The starting design is an antibody Fv that has no reliably predicted placement on its target, the protein with UniProt accession O27280. All structures and binding effects described here are computed, and none has been measured in the laboratory.

Target sequence: MDSMNVPEVLEIKRIVEESESVKTFIFSWDFRREVRPGQFVMVWDFRDEKPMSVSLIDPVRSEIGISIRRVGEFTDRVHGLSEGDLLGIRGPYGRGFELMGRDILLVGGGIGMAPLAALADEATARGMRVDALVAARTADELLFLDRLEAAGVNISTCTDDGSCGFKGFAHERLLTLEENHDMAAVCGPEPMMFQVMRILDERDVPAQLSLERYMKCAVGICGQCCLDDTGFRVCAEGPVFWSQELSRVREFGRYRRDPAGRRVPW

Starting design, numbered sequentially along each chain: VH: QVQLQQSGPGLVKPSQTLSLTCAISGDSVSSDSAAWNWIRQSPSRGLEWLGRTYYTSKWYNDYAVSVKSRITINPDTSKNQFSLQLNSVTPEDTAVYYCAREYPGDLYGMDVWGQGTLVTVSS VL: QSVLTQPPSASGTPGQRVTISCSGSSSNIGSYYVYWYQQLPGTAPKLLIYGNNQRPSGVPDRFSGSKSGTSASLAITGLQAEDEADYYCQSYDSSLSGYVFGGGTKLTVL

Modelled complex:
Amino acid sequence: MDSMNVPEVLEIKRIVEESESVKTFIFSWDFRREVRPGQFVMVWDFRDEKPMSVSLIDPVRSEIGISIRRVGEFTDRVHGLSEGDLLGIRGPYGRGFELMGRDILLVGGGIGMAPLAALADEATARGMRVDALVAARTADELLFLDRLEAAGVNISTCTDDGSCGFKGFAHERLLTLEENHDMAAVCGPEPMMFQVMRILDERDVPAQLSLERYMKCAVGICGQCCLDDTGFRVCAEGPVFWSQELSRVREFGRYRRDPAGRRVPW
Amino acid sequence: QVQLQQSGPGLVKPSQTLSLTCAISGDSVSSDSAAWNWIRQSPSRGLEWLGRTYYTSKWYNDYAVSVKSRITINPDTSKNQFSLQLNSVTPEDTAVYYCAREYPGDLYGMDVWGQGTLVTVSS
Amino acid sequence: QSVLTQPPSASGTPGQRVTISCSGSSSNIGSYYVYWYQQLPGTAPKLLIYGNNQRPSGVPDRFSGSKSGTSASLAITGLQAEDEADYYCQSYDSSLSGYVFGGGTKLTVL
């Protein structure tokens, strides 16, 4: 087994509370090893292991950050940790986002803004113009607004309940925005991504979307992360896919699979 | 404008110590955003990384395994320079030696190089 | 033999496109950033590409880098006489715990 497939035990250097339900855990990282926005790591709490997107890539401080939403037993345990506590990290894995052109649109829903915040930092550092549509159910769940503003990102917000910005869904707000982007990057709830992808495809905007699936090995061996129809492995050929790749996948945006492999409607 | 100026003898006898110095202008050897490298180049081995020194909360060194038992790289903050010592040299250590600045924090690689010093190891 | 493998030479005519390959393994190019350096005769190497595919300020956009799997590539379009130089790829190697360079490619502009 390659040494990169064994968790390295790292000390939590710093914890940032992004919202009531989201924390960013920061670790020291040797940046001679490539890390790209949109890649993920497997986080091991010494009982269980789950994939998490990299949300901060800071070579200047030699730090990576991993943003984790509290949604269940594993994430509850991780949220209970303090600075100085240990976690296992293996990776990074997967295909990250590719930047092209001069103007990029980011569309993020909830915790899906985490990998897009890392991409925004890279895009602005390259001198690209970055527009971000940040979506959530309510204002308190909008993530990374101050960080994006400090990076010079042009922010539009939407909330389901209208407590901040446009009242409605991300794809509804998108219909009211400028159409002149060289590319888009999308991450969030899969139904949102499906609707956003359809609009971007109609506008001929190249789009990359980041998918979430159940993962075990993270290196393409076990097959647990495969997409229906194509056999693409999210951990190896993704998690970031071009919209053209996903247009051949009937599952995308229509149903999901639980850990036992059963179809469950969105 | 960052410049690296190398100095040191160009002829060293076998079994003795090769010593070179790299003076830095326009930057600080103790900058927490930079690492200071030595690389050599020979016709038989091409470009070969030897090691680096850098400061964060304290000084660190990384050395290539092939020379780790013989190499020392030292910063000198008072003179704003860093040195290479390579002990017990043989004719196979004959090469052009370069110092170089690296920006690991910006992932820039080795963006500024010294002029190079040909060191011949010969009796 | 160099840890990273490059063709020893390449050639092209002015205005043409030339590609220089750099082949490695999972312990280097497969997991670590790739850099490219240009070395003009009698001079020190100069950083040409960093982070797989990015150009420092002052490097023309006719130079581009790419990476796929354990291999990397430098492309030069609109070839000019001044591009005649040696080109080296560089990465980190985890098994050697250090930086590694390719053997170099001598580019001749015909």

## Round 1: Heavy-chain L107Y, light-chain N53D

The mutations fall in CDR-H3 and CDR-L2, where the uncertain pose leaves the original contacts undefined. Predicted affinity increases greatly, and this design becomes the current lead. Heavy-chain Tyr107 rests against target Pro59, and light-chain Asp53 forms a salt bridge with target Arg126. Ring packing and charge pairing may both anchor the Fv, but their contributions cannot be separated.

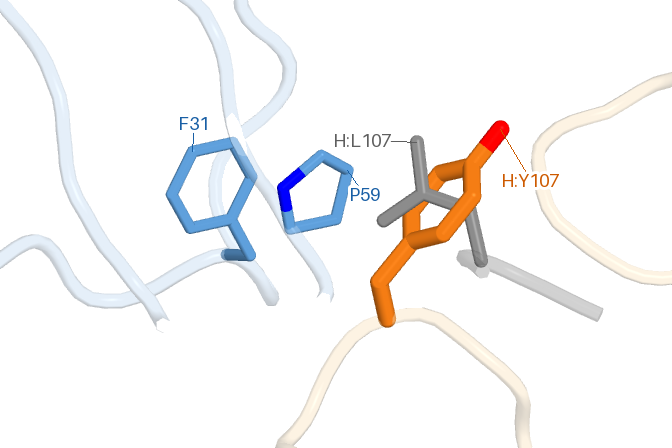
Heavy-chain L107Y is shown near target Phe31 and Pro59, with the old side chain gray, the new one orange and target residues blue. Dashes in these pictures mark polar contacts in a single prediction; only those that persist from model to model count as bonds in the text.

## Round 2: Light-chain S31N

In CDR-L1, Ser31 makes a backbone-to-backbone hydrogen bond with target Glu34. Predicted binding is essentially unchanged, so serine stays. Asparagine adds contact with target Met4 and keeps the hydrogen bond, which needs no particular side chain.

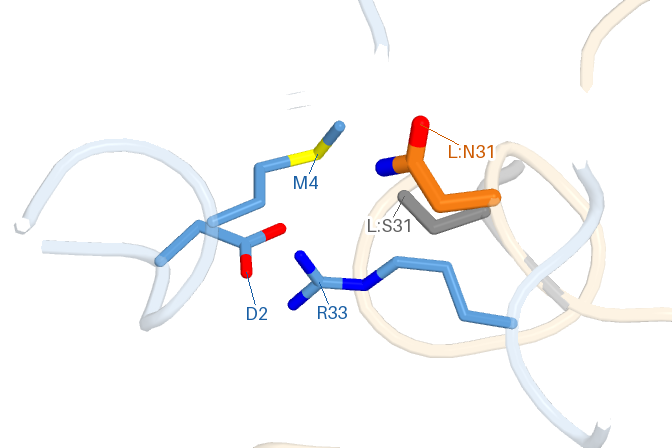
Light-chain S31N appears with target Asp2, Met4 and Arg33.

## Round 3: Light-chain D53E/Q54R

Light-chain Asp53 pairs with target Arg126, which neighboring Gln54 only grazes. The mutations are predicted to weaken binding greatly and are dropped. The pose shifts: Glu53 keeps the salt bridge but lies near target Glu122, while Arg54 brushes target Ala125. The longer acid may meet repulsion, although neither mutation is tested alone.

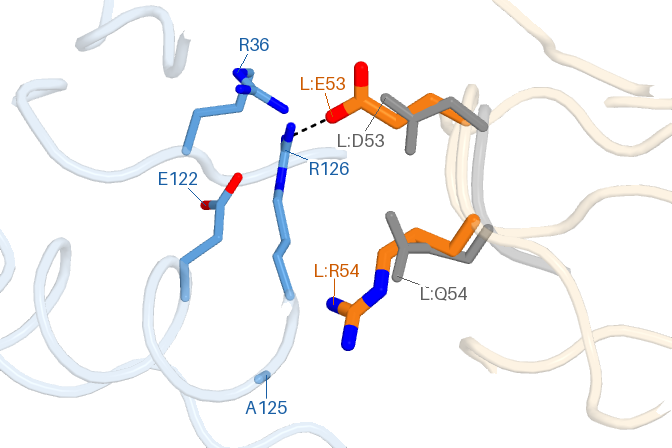
Light-chain D53E/Q54R appears with target Arg36, Glu122, Ala125 and Arg126.

## Round 4: Light-chain Y33E

Tyr33 of CDR-L1 lies against target Phe31, Arg33 and Glu34 and hydrogen-bonds to the target backbone at Arg32 and Val35. Predicted binding is far weaker, and tyrosine is retained. The variant has no dependable pose, probably because glutamate cannot replace the ring's broad packing surface.

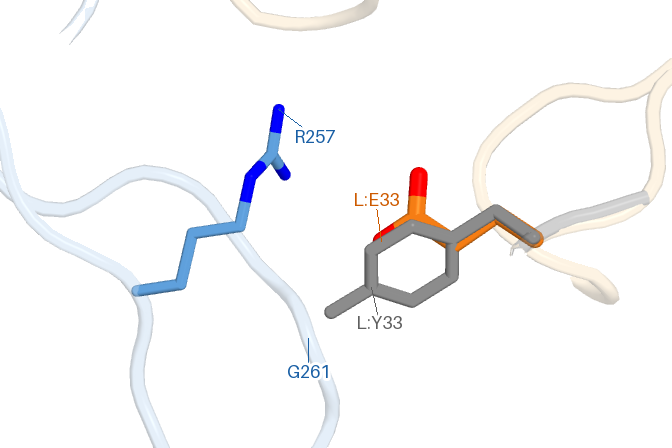
Light-chain Y33E appears with target Arg257 and Gly261, the old binder overlaid on the new pose.

## Round 5: Heavy-chain Y108L

In CDR-H3, Tyr108 covers target Pro59 and Val60. Leucine is computed to be highly unfavorable and is discarded. The placement again becomes uncertain, suggesting that hydrophobicity alone cannot substitute for tyrosine's size and shape.

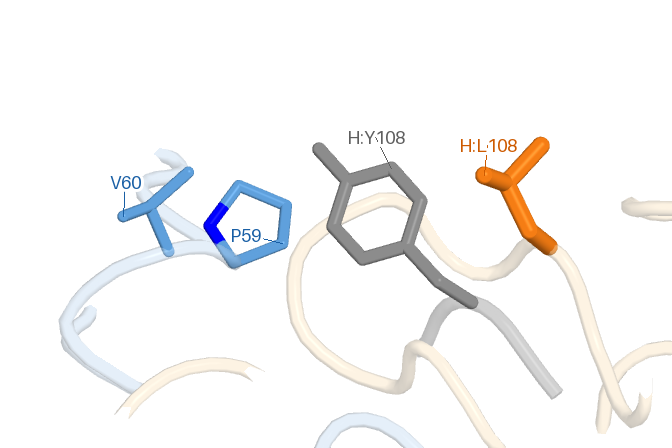
Heavy-chain Y108L appears with target Pro59 and Val60.

## Round 6: Heavy-chain D106E

Asp106 of CDR-H3 contacts target Arg32 and sits near the like charge of target Asp30. Predicted affinity increases slightly, and the mutation joins the current lead. Glutamate has the same contacts, so they do not explain the gain.

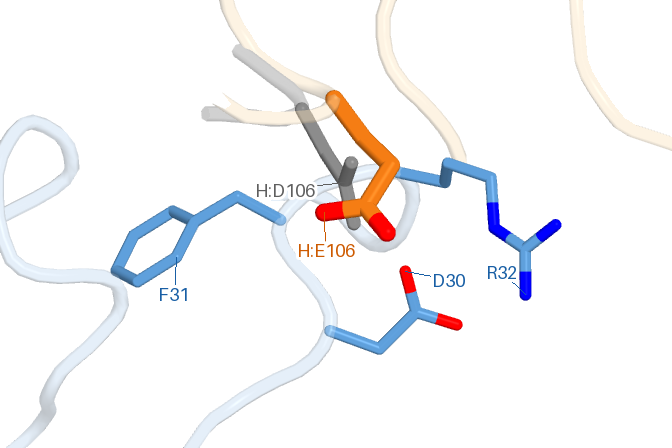
Heavy-chain D106E appears with target Asp30, Phe31 and Arg32.

## Round 7: Heavy-chain E106D, light-chain S94D

Heavy-chain Glu106 lies against target Arg32 near Asp30, while Ser94 of CDR-L3 skims target Ser3. The variant is predicted to bind more weakly and is set aside. Asp106 keeps the same neighbors, and Asp94 hydrogen-bonds to target Ser3. Undoing round 6 probably explains part of the loss, and the new bond does not appear to compensate.

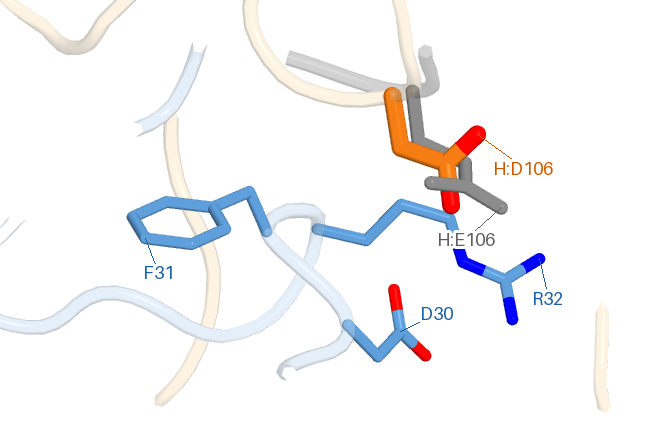
Heavy-chain E106D appears with target Asp30, Phe31 and Arg32.

## Round 8: Heavy-chain E106D, light-chain Q54E

The same reversion beside target Asp30 and Arg32 accompanies replacement of light-chain Gln54, which lightly contacts target Arg126. Predicted affinity decreases sharply, so the current lead stands. No reliable pose remains to explain why. Since the reversion alone costs little, suspicion falls on Glu54 or the combination.

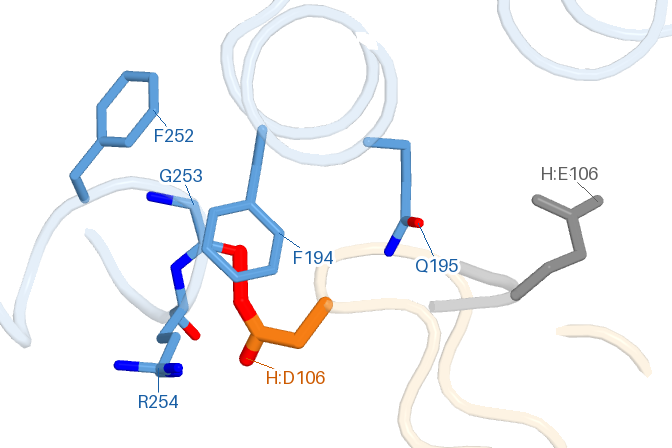
Heavy-chain E106D appears with target Phe194, Gln195, Phe252, Gly253 and Arg254, the old binder overlaid on the new pose.

## Round 9: Heavy-chain E106D, light-chain S31D/D53E

Heavy-chain Glu106 contacts target Arg32, while light-chain Ser31 and Asp53 engage target Glu34 and Arg126, respectively. Predicted binding is probably weaker, and the mutations are not kept. Asp106 loses its packing with target Arg32, and Asp31 keeps the backbone bond while reaching target Met4. Glu53 bridges to target Arg36 and Arg126 but again approaches Glu122, which may offset the added attraction.

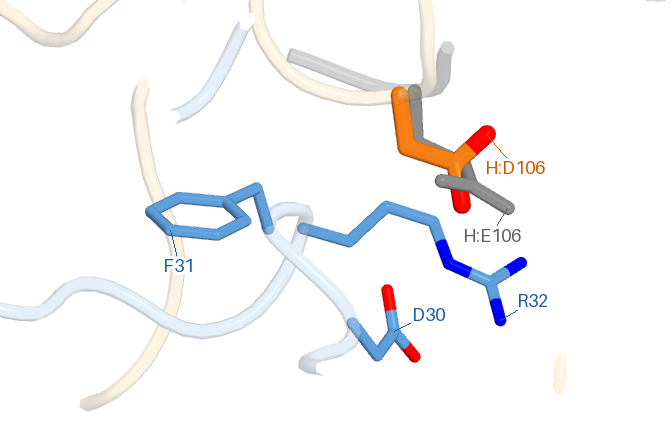
Heavy-chain E106D is drawn beside target Asp30, Phe31 and Arg32.

## Round 10: Heavy-chain D62E/G105R/E106S, light-chain Q54R/S94N

In the heavy chain, framework Asp62 grazes target Arg32, Gly105 has no consistent partner, and Glu106 sits by target Asp30 and Arg32. Light-chain Gln54 and Ser94 make marginal contact with target Arg126 and Ser3, respectively. Together the mutations are predicted to strengthen binding, and all enter the current lead.

Heavy-chain Glu62 now forms a salt bridge with target Arg32, Ser106 hydrogen-bonds to target Asp30 and contacts Phe31, and Arg105 stays unengaged. Light-chain Asn94 hydrogen-bonds to target Ser3 and meets Met4, while Arg54 lies against target Arg126 despite their like charges. Relieving repulsion at target Asp30 while pairing Arg32 with another acid plausibly helps, but no single mutation can be credited.

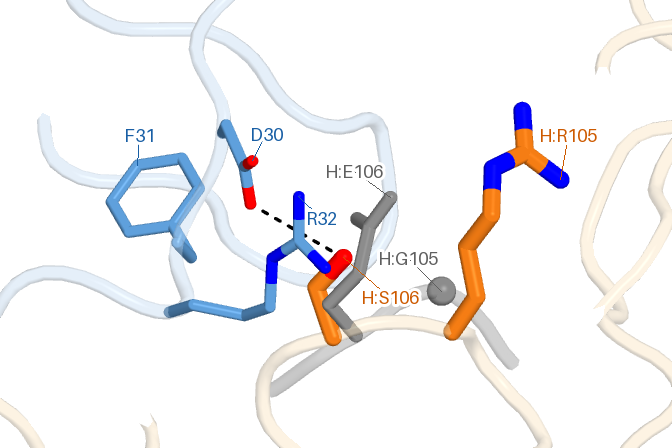
Heavy-chain G105R/E106S appears with target Asp30, Phe31 and Arg32.

## Round 11: Heavy-chain R52H/S106D

Arg52 of CDR-H2 is near the like charge of target Arg32, and heavy-chain Ser106 engages target Asp30 and Phe31. The pair is computed to be slightly unfavorable and is dropped. His52 scarcely reaches target Arg32, with which Asp106 forms a salt bridge. Trading the hydrogen bond to target Asp30 for repulsion may outweigh that gain.

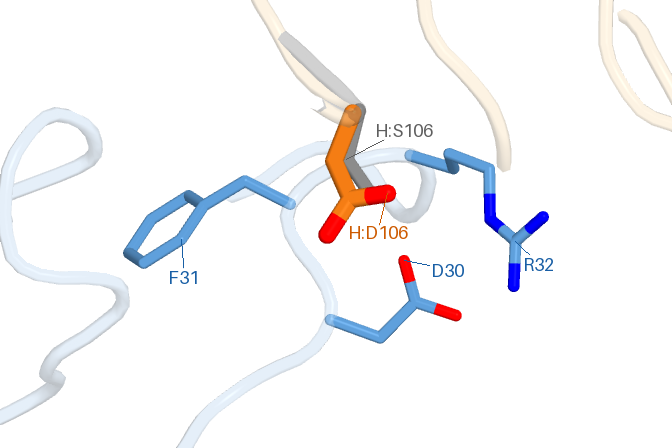
Heavy-chain S106D appears with target Asp30, Phe31 and Arg32.

## Round 12: Heavy-chain P104S/S106D

Pro104 of CDR-H3 brushes target Val60, while Ser106 bonds to target Asp30. Predicted affinity decreases slightly, leaving the current lead in place. Ser104 skims target Pro59 and Val60, Asp106 again pairs with target Arg32 near Asp30, and heavy-chain Tyr108 loses contact with Pro59. Repulsion or a more flexible loop could be responsible.

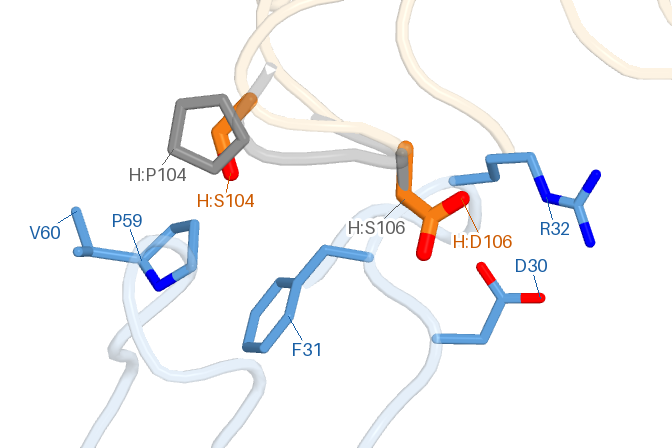
Heavy-chain P104S/S106D appears with target Asp30, Phe31, Arg32, Pro59 and Val60.

## Round 13: Heavy-chain P104K/S106D

The proline near target Val60 now becomes lysine, and the serine bonded to target Asp30 again becomes aspartate. This variant is predicted to bind far more weakly and is discarded. Both new residues only graze the target's Pro59 loop, and heavy-chain Arg105 meets target Val60 as Tyr108 leaves that loop. Comparison with round 12 implicates lysine in this background, perhaps through rearrangement of CDR-H3.

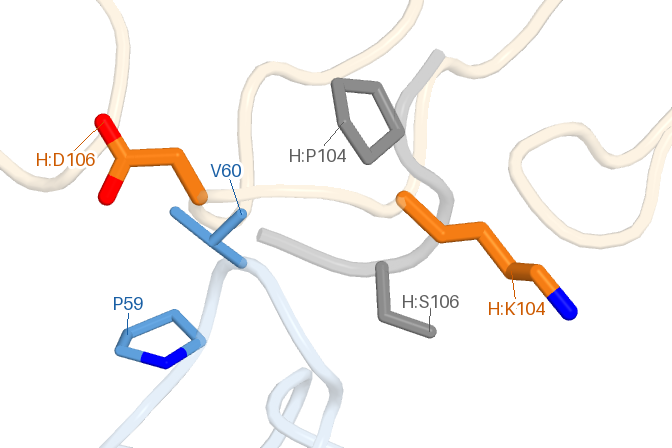
Heavy-chain P104K/S106D appears with target Pro59 and Val60, the old binder overlaid on the new pose.

## Round 14: Heavy-chain E102Q/S106D

Glu102 of CDR-H3 has no persistent target contact, whereas Ser106 engages target Asp30 and Phe31. Predicted affinity stays about level, and the mutations are not adopted. Asp106 contacts target Phe31 and Arg32 near Asp30. Heavy-chain Pro104 settles against target Val60, while Tyr108 loses both Pro59 and Val60. Losing that tyrosine packing therefore seems insufficient to explain round 13.

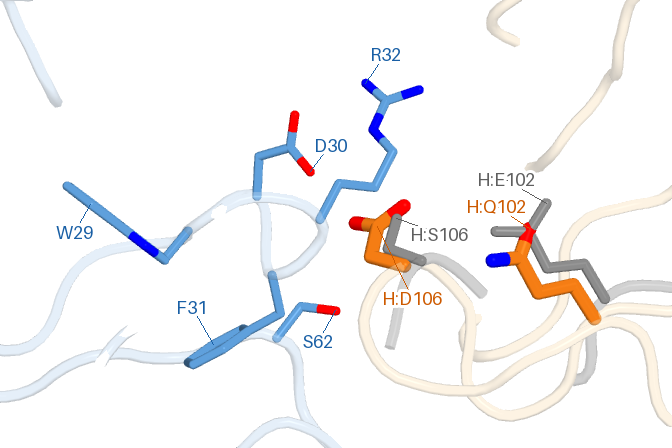
Heavy-chain E102Q/S106D appears with target Trp29, Asp30, Phe31, Arg32 and Ser62.

## Final design

The round 10 design is the best overall, with far stronger predicted binding than the start and a confidently modelled interface. It carries heavy-chain D62E/G105R/D106S/L107Y and light-chain N53D/Q54R/S94N.

Final sequence: VH: QVQLQQSGPGLVKPSQTLSLTCAISGDSVSSDSAAWNWIRQSPSRGLEWLGRTYYTSKWYNEYAVSVKSRITINPDTSKNQFSLQLNSVTPEDTAVYYCAREYPRSYYGMDVWGQGTLVTVSS VL: QSVLTQPPSASGTPGQRVTISCSGSSSNIGSYYVYWYQQLPGTAPKLLIYGNDRRPSGVPDRFSGSKSGTSASLAITGLQAEDEADYYCQSYDNSLSGYVFGGGTKLTVL

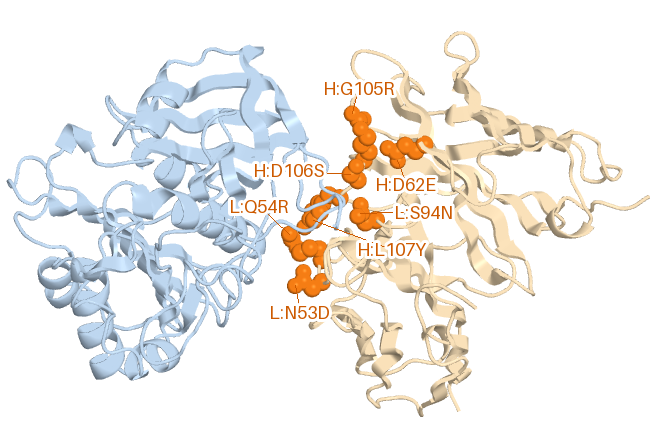
The final complex shows the target in pale blue, the binder in pale orange and side chains that differ from the start as orange spheres.

## What the target wants

The predictions favor tyrosines against the target's loops: light-chain Tyr33 along target Phe31 to Val35, and heavy-chain Tyr107 and Tyr108 at the Pro59 loop. Light-chain Tyr32, Tyr92 and Tyr99 also surround target Arg32, and light-chain Asn52 and Lys67 engage target Glu34, although these positions go untested.

Around this core, the favored design pairs light-chain Asp53 with target Arg126 and heavy-chain Glu62 with target Arg32. Neutral hydrogen-bonding residues, heavy-chain Ser106 and light-chain Asn94, face target Asp30 and Ser3. All these polar choices rest on combined mutations.

The predictions argue against light-chain Y33E and heavy-chain Y108L and, in the combinations tried, against lysine at heavy-chain 104 and glutamate at light-chain 53 or 54. An added salt bridge need not improve predicted binding when the same acid also approaches target Asp30 or Glu122.